# Mutating a nanobody against a FeoA-like domain

The target is the ferrous iron transporter FeoA-like domain-containing protein from Pseudomonadota.

Target sequence: MSEEAEIESDIGKIYRILSLRKCPLSQRVSLYTRGIIPGKEIRLRQISPLGDPLIVEINQQTFAINRDMWSCFDLEECRS

Starting nanobody, numbered sequentially rather than by an antibody scheme: QVQLVESGGGLVQAGGSLRLSCAASGFTIINATAHWYRQAPGKEREWVAAISASGGSTHYADSVKGRFTISRDNAKNTVYLQMNSLKPEDTAVYYCNVHARLDPYIAMVYWGQGTQVTVSS

In silico complex, binder last:
Amino acid sequence: MSEEAEIESDIGKIYRILSLRKCPLSQRVSLYTRGIIPGKEIRLRQISPLGDPLIVEINQQTFAINRDMWSCFDLEECRS
Amino acid sequence: QVQLVESGGGLVQAGGSLRLSCAASGFTIINATAHWYRQAPGKEREWVAAISASGGSTHYADSVKGRFTISRDNAKNTVYLQMNSLKPEDTAVYYCNVHARLDPYIAMVYWGQGTQVTVSS
Repeated sequence: MSEEAEIESDIGKIYRILSLRKCPLSQRVSLYTRGIIPGKEIRLRQISPLGDPLIVEINQQTFAINRDMWSCFDLEECRS
Repeated sequence: QVQLVESGGGLVQAGGSLRLSCAASGFTIINATAHWYRQAPGKEREWVAAISASGGSTHYADSVKGRFTISRDNAKNTVYLQMNSLKPEDTAVYYCNVHARLDPYIAMVYWGQGTQVTVSS
């Protein structure tokens, strides 16, 4: 089962970040520094054409994050 | 303030050439990847080309391979798209998109406002 197909189904959805505990420490520090923290809403806008990076929107800012980082987010889907 | 400004668009006949520029200010592109996208009327925005931060790796959509060349000049803080053998289906607004690296995991994403390219038959 392709991880790419699973992530594509997440495109456009808004999530609330529940936890980043599964993210390795260096990645977690980077995310916290940018305000990507538990309690915030994050939207997966796009997967870059080569499958990496992911384009996400949070706090009205747009970031590119490594594809592997999405899988370590503990997320709850928000209904629009 | 951070800004990307595209230029070089215009009206050109089929078979002609244009060179688009994307000048960055407020940050350096030296560690950034850069992309060109385009959006034709009534269609979704599509990716066209990408260039690595070093300039050593380039990638193209199948529809433009062999005709378009992406390049960069870090000293001028500018990205280029050389478009040759233009076709009417290349008509679109062309957007510059830059991923400016913040650390090994995260980059800021910036978009330009776009420049119109119109290819007449």

All structures and binding effects described here are computed, and however plausible, none has been measured.

## Y105N/A107M

In the nanobody's CDR3, Tyr105 hydrogen-bonds to target Ser26 and packs against Gln27 and Met69, while Ala107 forms a backbone hydrogen bond with target Ala64. Mutating both is predicted to destabilize the complex greatly, and the starting design is kept. No reliable binding mode emerges. Asparagine may be too short to replace the ring, or methionine may crowd the backbone pairing.

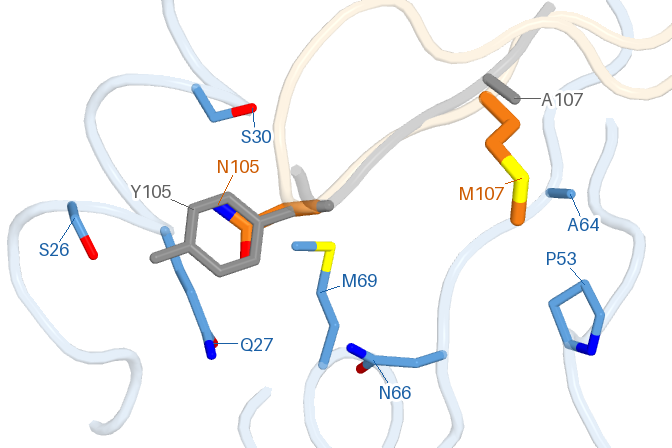
Y105N/A107M near target Ser26, Gln27, Ala64 and Met69, with old side chains in gray, new ones in orange and target residues in blue. Here and below, any dashes link polar atoms that lie close in one sampled model; the text follows the consensus of the predictions, so the two can differ.

## M108R/V109H

Met108 rests on target Phe63, and Val109 lies along the target strand from Thr62 to Ala64, pairing backbones with Thr62. This mutant is predicted to be strongly deleterious and is dropped. Its placement is uncertain, but larger, more polar side chains plausibly suit this mostly nonpolar surface poorly.

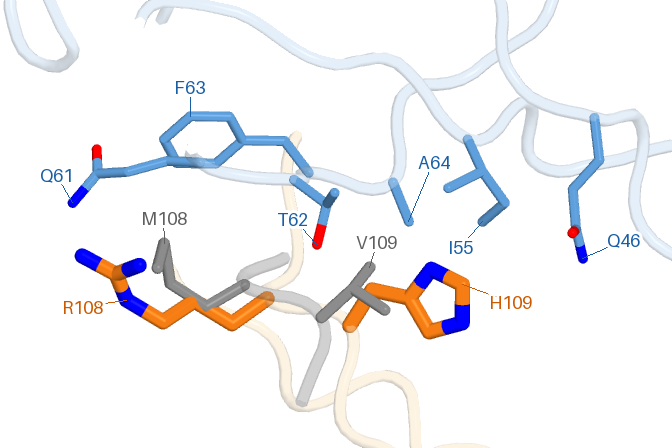
M108R/V109H beside target Ile55, Thr62, Phe63 and Ala64.

## A53S/H99Y

Ala53 in CDR2 has no lasting target contact, and His99 in CDR3 touches target Ala64. The pair is predicted to stabilize the complex and becomes the best design so far.

Ser53 makes no lasting contact either, but Tyr99 hydrogen-bonds to target Ser48 and packs against Pro53, Ile55 and Ala64. The nanobody's Pro104 gains a backbone hydrogen bond to target Asn66, while Leu102 and Asp103 lose their polar links to target Arg34. Tyrosine's longer reach is the likelier source of the gain, though it is not tested alone.

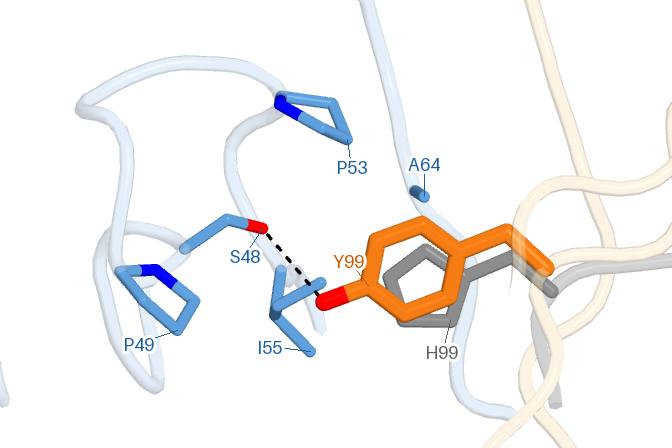
H99Y among target Ser48, Pro53, Ile55 and Ala64.

## S52R/Y99L

Ser52 in CDR2 makes no steady contact, whereas Tyr99 spans target Ser48, Pro53, Ile55 and Ala64. The predicted effect is beneficial, and both mutations are carried forward.

Arg52 packs against target Leu50, while Leu99 retains only target Pro53. The nanobody's His35 now touches target Pro49, and its Tyr37 hydrogen-bonds to target Gln46. Arginine's long aliphatic stem may more than repay the contacts given up at position 99.

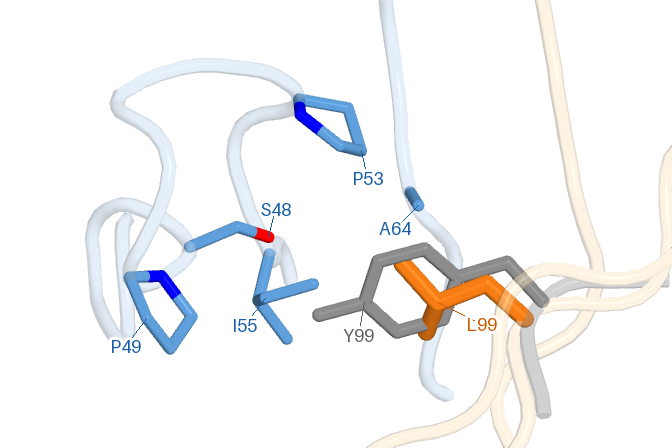
Y99L with target Ser48, Pro53, Ile55 and Ala64.

## I106V/V109L

In CDR3, Ile106 sits among target Ser30, Leu31, Arg34 and Phe63, and Val109 now covers target Ile55 as well as Thr62 to Ala64. These conservative mutations are predicted to destabilize the complex and are not kept.

Leu109 preserves valine's contacts, but Val106 no longer reaches target Ser30 or Leu31, and framework Trp47 loses target Leu50. The shorter side chain at 106 probably leaves its site underfilled.

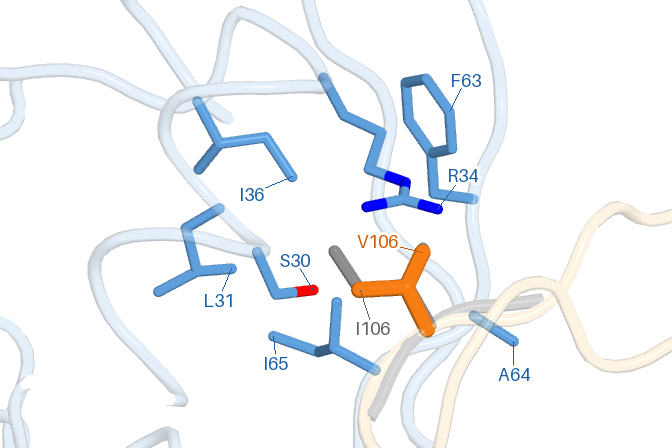
I106V amid target Ser30, Leu31, Arg34 and Phe63.

## L102H/V109A

Leu102 in CDR3 leans on target Arg34, and Val109 on target Ile55 and Thr62 to Ala64. A strongly deleterious effect is predicted, so the best design so far stands. The mutant cannot be placed with confidence. Either mutation could remove useful hydrophobic packing, histidine being more polar and alanine smaller.

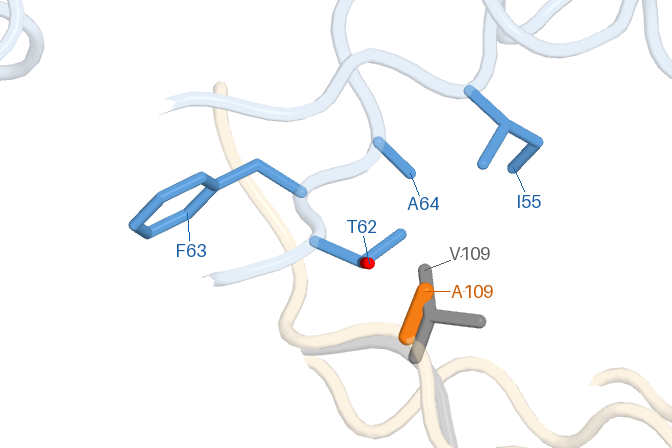
V109A next to target Ile55, Thr62, Phe63 and Ala64.

## L99F/A107V

Leu99 touches target Pro53, and Ala107 pairs its backbone with target Ala64. Enlarging both is predicted to destabilize the complex severely, and the mutant is discarded. There is no dependable model of its contacts. Since position 99 accommodates tyrosine, suspicion falls on Val107, whose branched side chain may obstruct the close approach of the backbones.

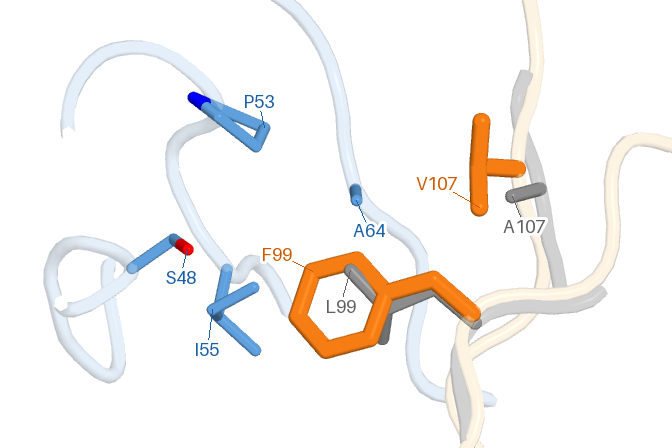
L99F/A107V near target Ser48, Pro53, Ile55 and Ala64.

## R101W/Y105Q

Arg101 in CDR3 hydrogen-bonds to target Asn66. Tyr105 contacts target Ser26, Gln27 and Met69 and pairs backbones with Asn66. This combination is predicted to be highly deleterious and is set aside.

Trp101 packs against target Pro53 and Asn66 without the hydrogen bond, and Gln105 bonds to Asn66 but loses Ser26. Among other shifts, Ile106 slips off target Phe63 and Val109 off target Ile55. The new side chains may be displacing CDR3 from its hydrophobic seat.

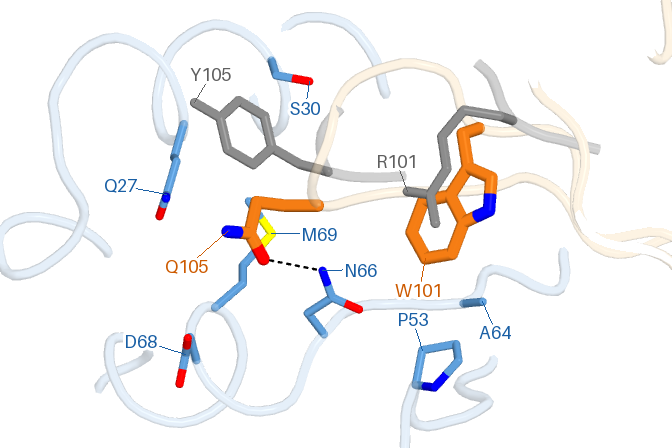
R101W/Y105Q with target Gln27, Pro53, Asn66 and Met69.

## Y105I/V109A

Tyr105 lies against the target's helical residues Ser26, Gln27 and Met69, and Val109 against its strands at Ile55 and Thr62 to Ala64. Marked destabilization of the complex is predicted, and neither mutation is retained. No trustworthy arrangement is found. Both replacements are nonpolar, which suggests that size and shape matter as well as hydrophobicity.

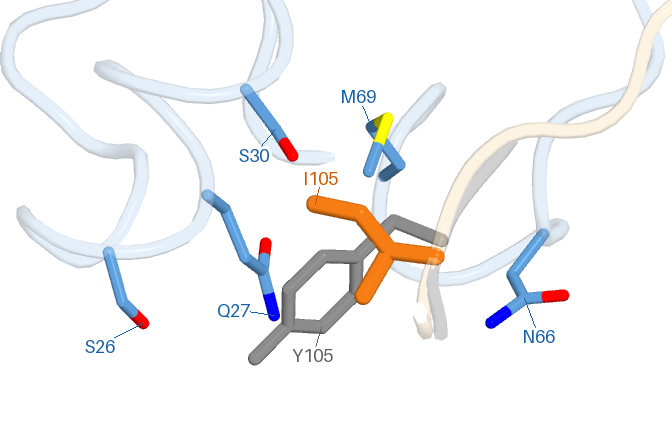
Y105I beside target Ser26, Gln27, Asn66 and Met69.

## I106L/V109K

Ile106 contacts target Ser30, Leu31, Arg34 and Phe63, while Val109 covers target Ile55 and Thr62 to Ala64. The mutant is predicted to be strongly deleterious and goes no further. Its position on the target is unresolved. Burying lysine's charge is a plausible cause, although leucine's different branching could contribute.

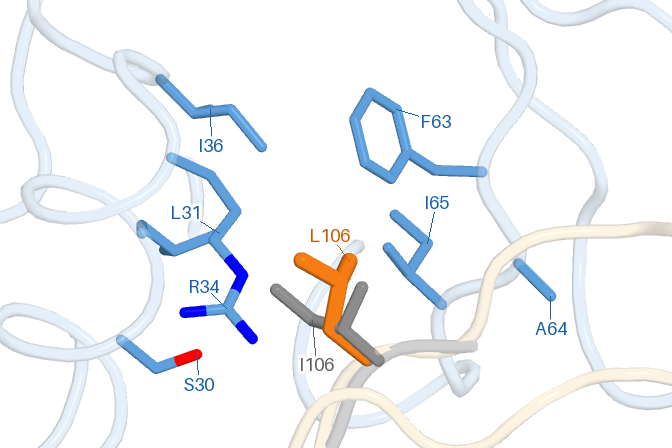
I106L among target Ser30, Leu31, Arg34 and Phe63.

## L99Y/M108G

Leu99 touches only target Pro53, and Met108 only target Phe63. Together these mutations are predicted to stabilize the complex, giving a new best design so far.

Tyr99 packs against target Ser48, Pro53 and Ile55, while Gly108 merely grazes target Thr62. Leu102 now reaches target Phe63 and regains its backbone hydrogen bond to Arg34, and Ile106 adds target Ile65. The backbone bonds to target Asn66 disappear, as does Trp47's contact with target Leu50. Glycine may let CDR3 settle differently, or tyrosine may simply work well alongside Arg52.

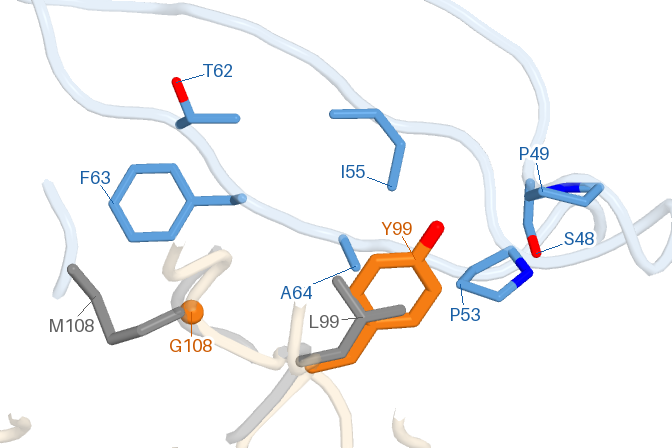
L99Y/M108G with target Ser48, Pro53, Ile55, Thr62 and Phe63.

## H35F/I106Y

His35 in CDR1 touches target Pro49, and Ile106 now nestles among target Ser30, Leu31, Phe63, Ile65 and Met69. The prediction is strongly deleterious, so both original residues stay.

Phe35 keeps target Pro49 and adds Leu50. Tyr106 touches target Leu31, Arg34 and Ile65 but loses Ser30, Phe63 and Met69, suggesting that a large, flat ring fits this site poorly.

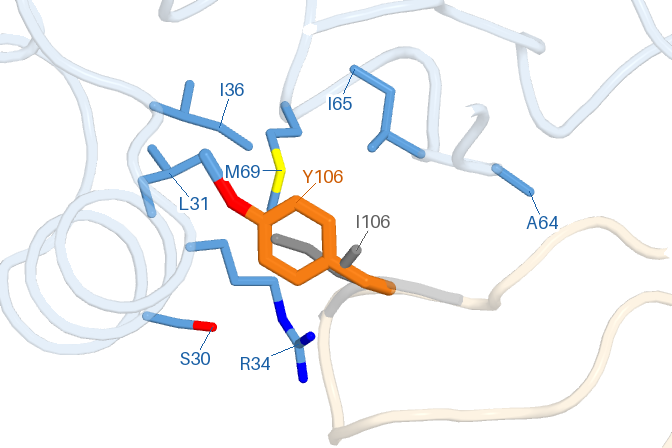
I106Y amid target Ser30, Leu31, Arg34, Ile65 and Met69.

## R52L/D103V

Arg52 packs against target Leu50. Asp103 in CDR3 hydrogen-bonds to target Ser30 and forms a salt bridge with Arg34. Removing both charges is predicted to be neutral, and the best design so far is unchanged.

Leu52 still touches target Leu50, Val103 packs against target Ser30 and Arg34, and Pro104 gains a backbone hydrogen bond to Ser30. Neither charge appears essential, perhaps because nonpolar packing compensates, though opposing effects could also cancel.

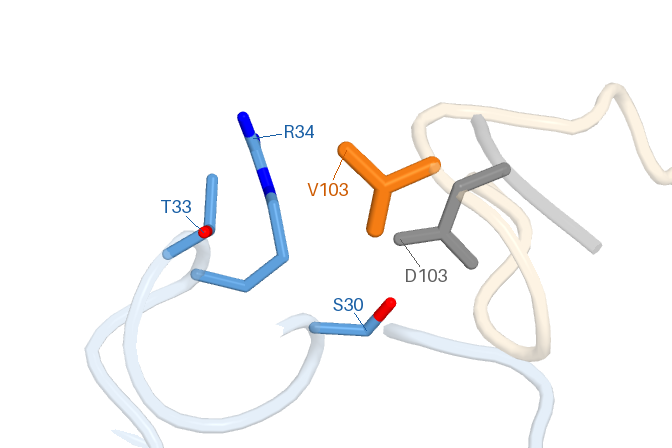
D103V beside target Ser30, Thr33 and Arg34.

## D103E/V109D

Asp103 engages target Ser30 and Arg34, and Val109 covers target Ile55 and Thr62 to Ala64. This pair is predicted to destabilize the complex greatly and is rejected.

Glu103 keeps the salt bridge, though not the hydrogen bond to target Ser30, and Leu102 loses its backbone bond to target Arg34. Asp109 only brushes target Ile55 and Thr62. A carboxylate on this nonpolar patch is probably the larger cost.

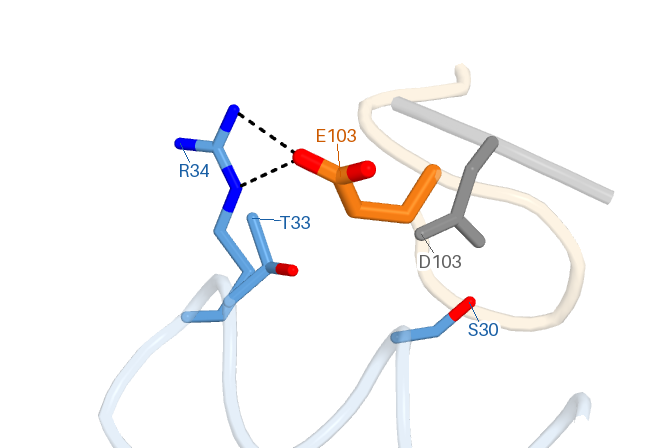
D103E next to target Ser30, Thr33 and Arg34.

## R52T/Y105D

Arg52 lies on target Leu50, while Tyr105 hydrogen-bonds to target Ser26 and packs against Gln27, Ser30 and Met69. The mutations are predicted to be deleterious and are not adopted. Thr52 scarcely reaches target Leu50, and Asp105 retains only target Met69. Both side chains seem too short to preserve the packing.

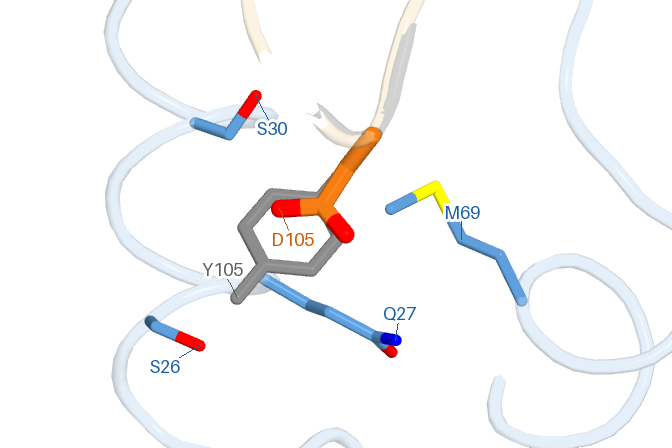
Y105D with target Ser26, Gln27, Ser30 and Met69.

## R52S/Y99H

Arg52 contacts target Leu50, and Tyr99 contacts target Ser48, Pro53 and Ile55. Restoring the starting residues is predicted to be strongly deleterious, so Arg52 and Tyr99 remain.

Ser52 makes no lasting contact, and His99 touches only target Ala64. The nanobody's His35 and Ala50 also lose target Pro49 and Leu50, respectively. Ser53 and Gly108 are still present, so the predicted gains appear to depend on position 52, position 99 or both.

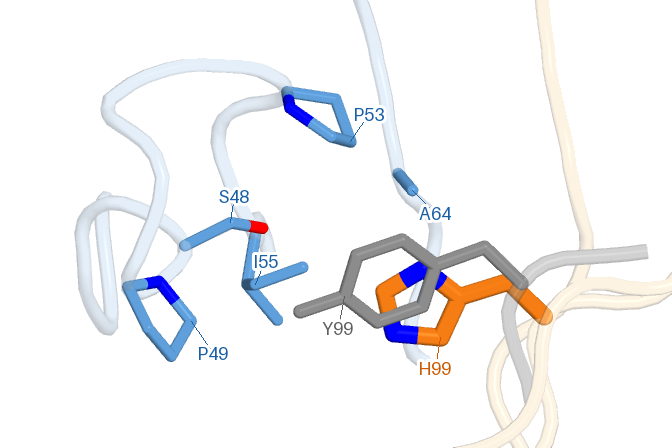
Y99H near target Ser48, Pro53, Ile55 and Ala64.

## The final design and what the target favors

The best design overall carries S52R/A53S/H99Y/M108G. It has a confidently modelled interface and is predicted to form a much more stable complex than the starting nanobody.

Final sequence: QVQLVESGGGLVQAGGSLRLSCAASGFTIINATAHWYRQAPGKEREWVAAIRSSGGSTHYADSVKGRFTISRDNAKNTVYLQMNSLKPEDTAVYYCNVYARLDPYIAGVYWGQGTQVTVSS

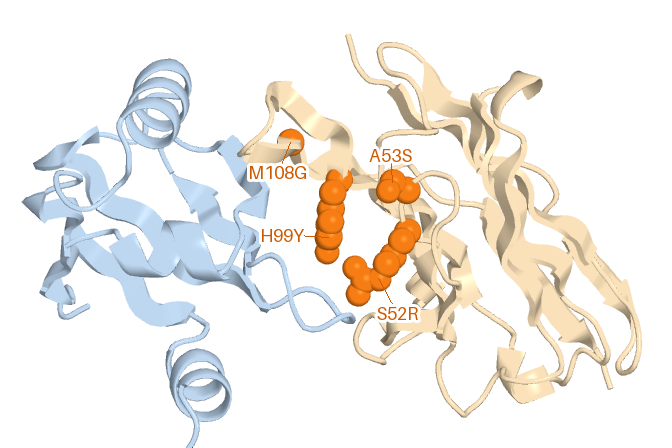
The whole final complex, with the target in pale blue, the nanobody in pale orange and side chains that differ from the start as orange spheres.

Because every mutant carries paired mutations, preferences at single positions are inferences. The predictions favor a CDR3 that fits closely against the target's helices and strands, with isoleucine at 106 between target Leu31, Phe63 and Ile65, and valine at 109 over target Ile55 and Thr62 to Ala64. They also favor a small alanine at 107, pairing backbones with target Ala64, tyrosine at 105 against target Ser26, Gln27 and Met69, and leucine at 102 on target Arg34.

At the target loop from Ser48 to Pro53, the predictions favor reach: arginine, or perhaps leucine, at nanobody position 52 to meet target Leu50, and tyrosine at 99, where leucine also serves. Position 108 needs no side chain in the final design, and the salt bridge from Asp103 appears replaceable.

The changes to avoid are charged, polar or smaller residues at 109, smaller or aromatic residues at 106, added bulk at 107, loss of the ring at 105 and short side chains at 52. Each occurs in mutants predicted to destabilize the complex.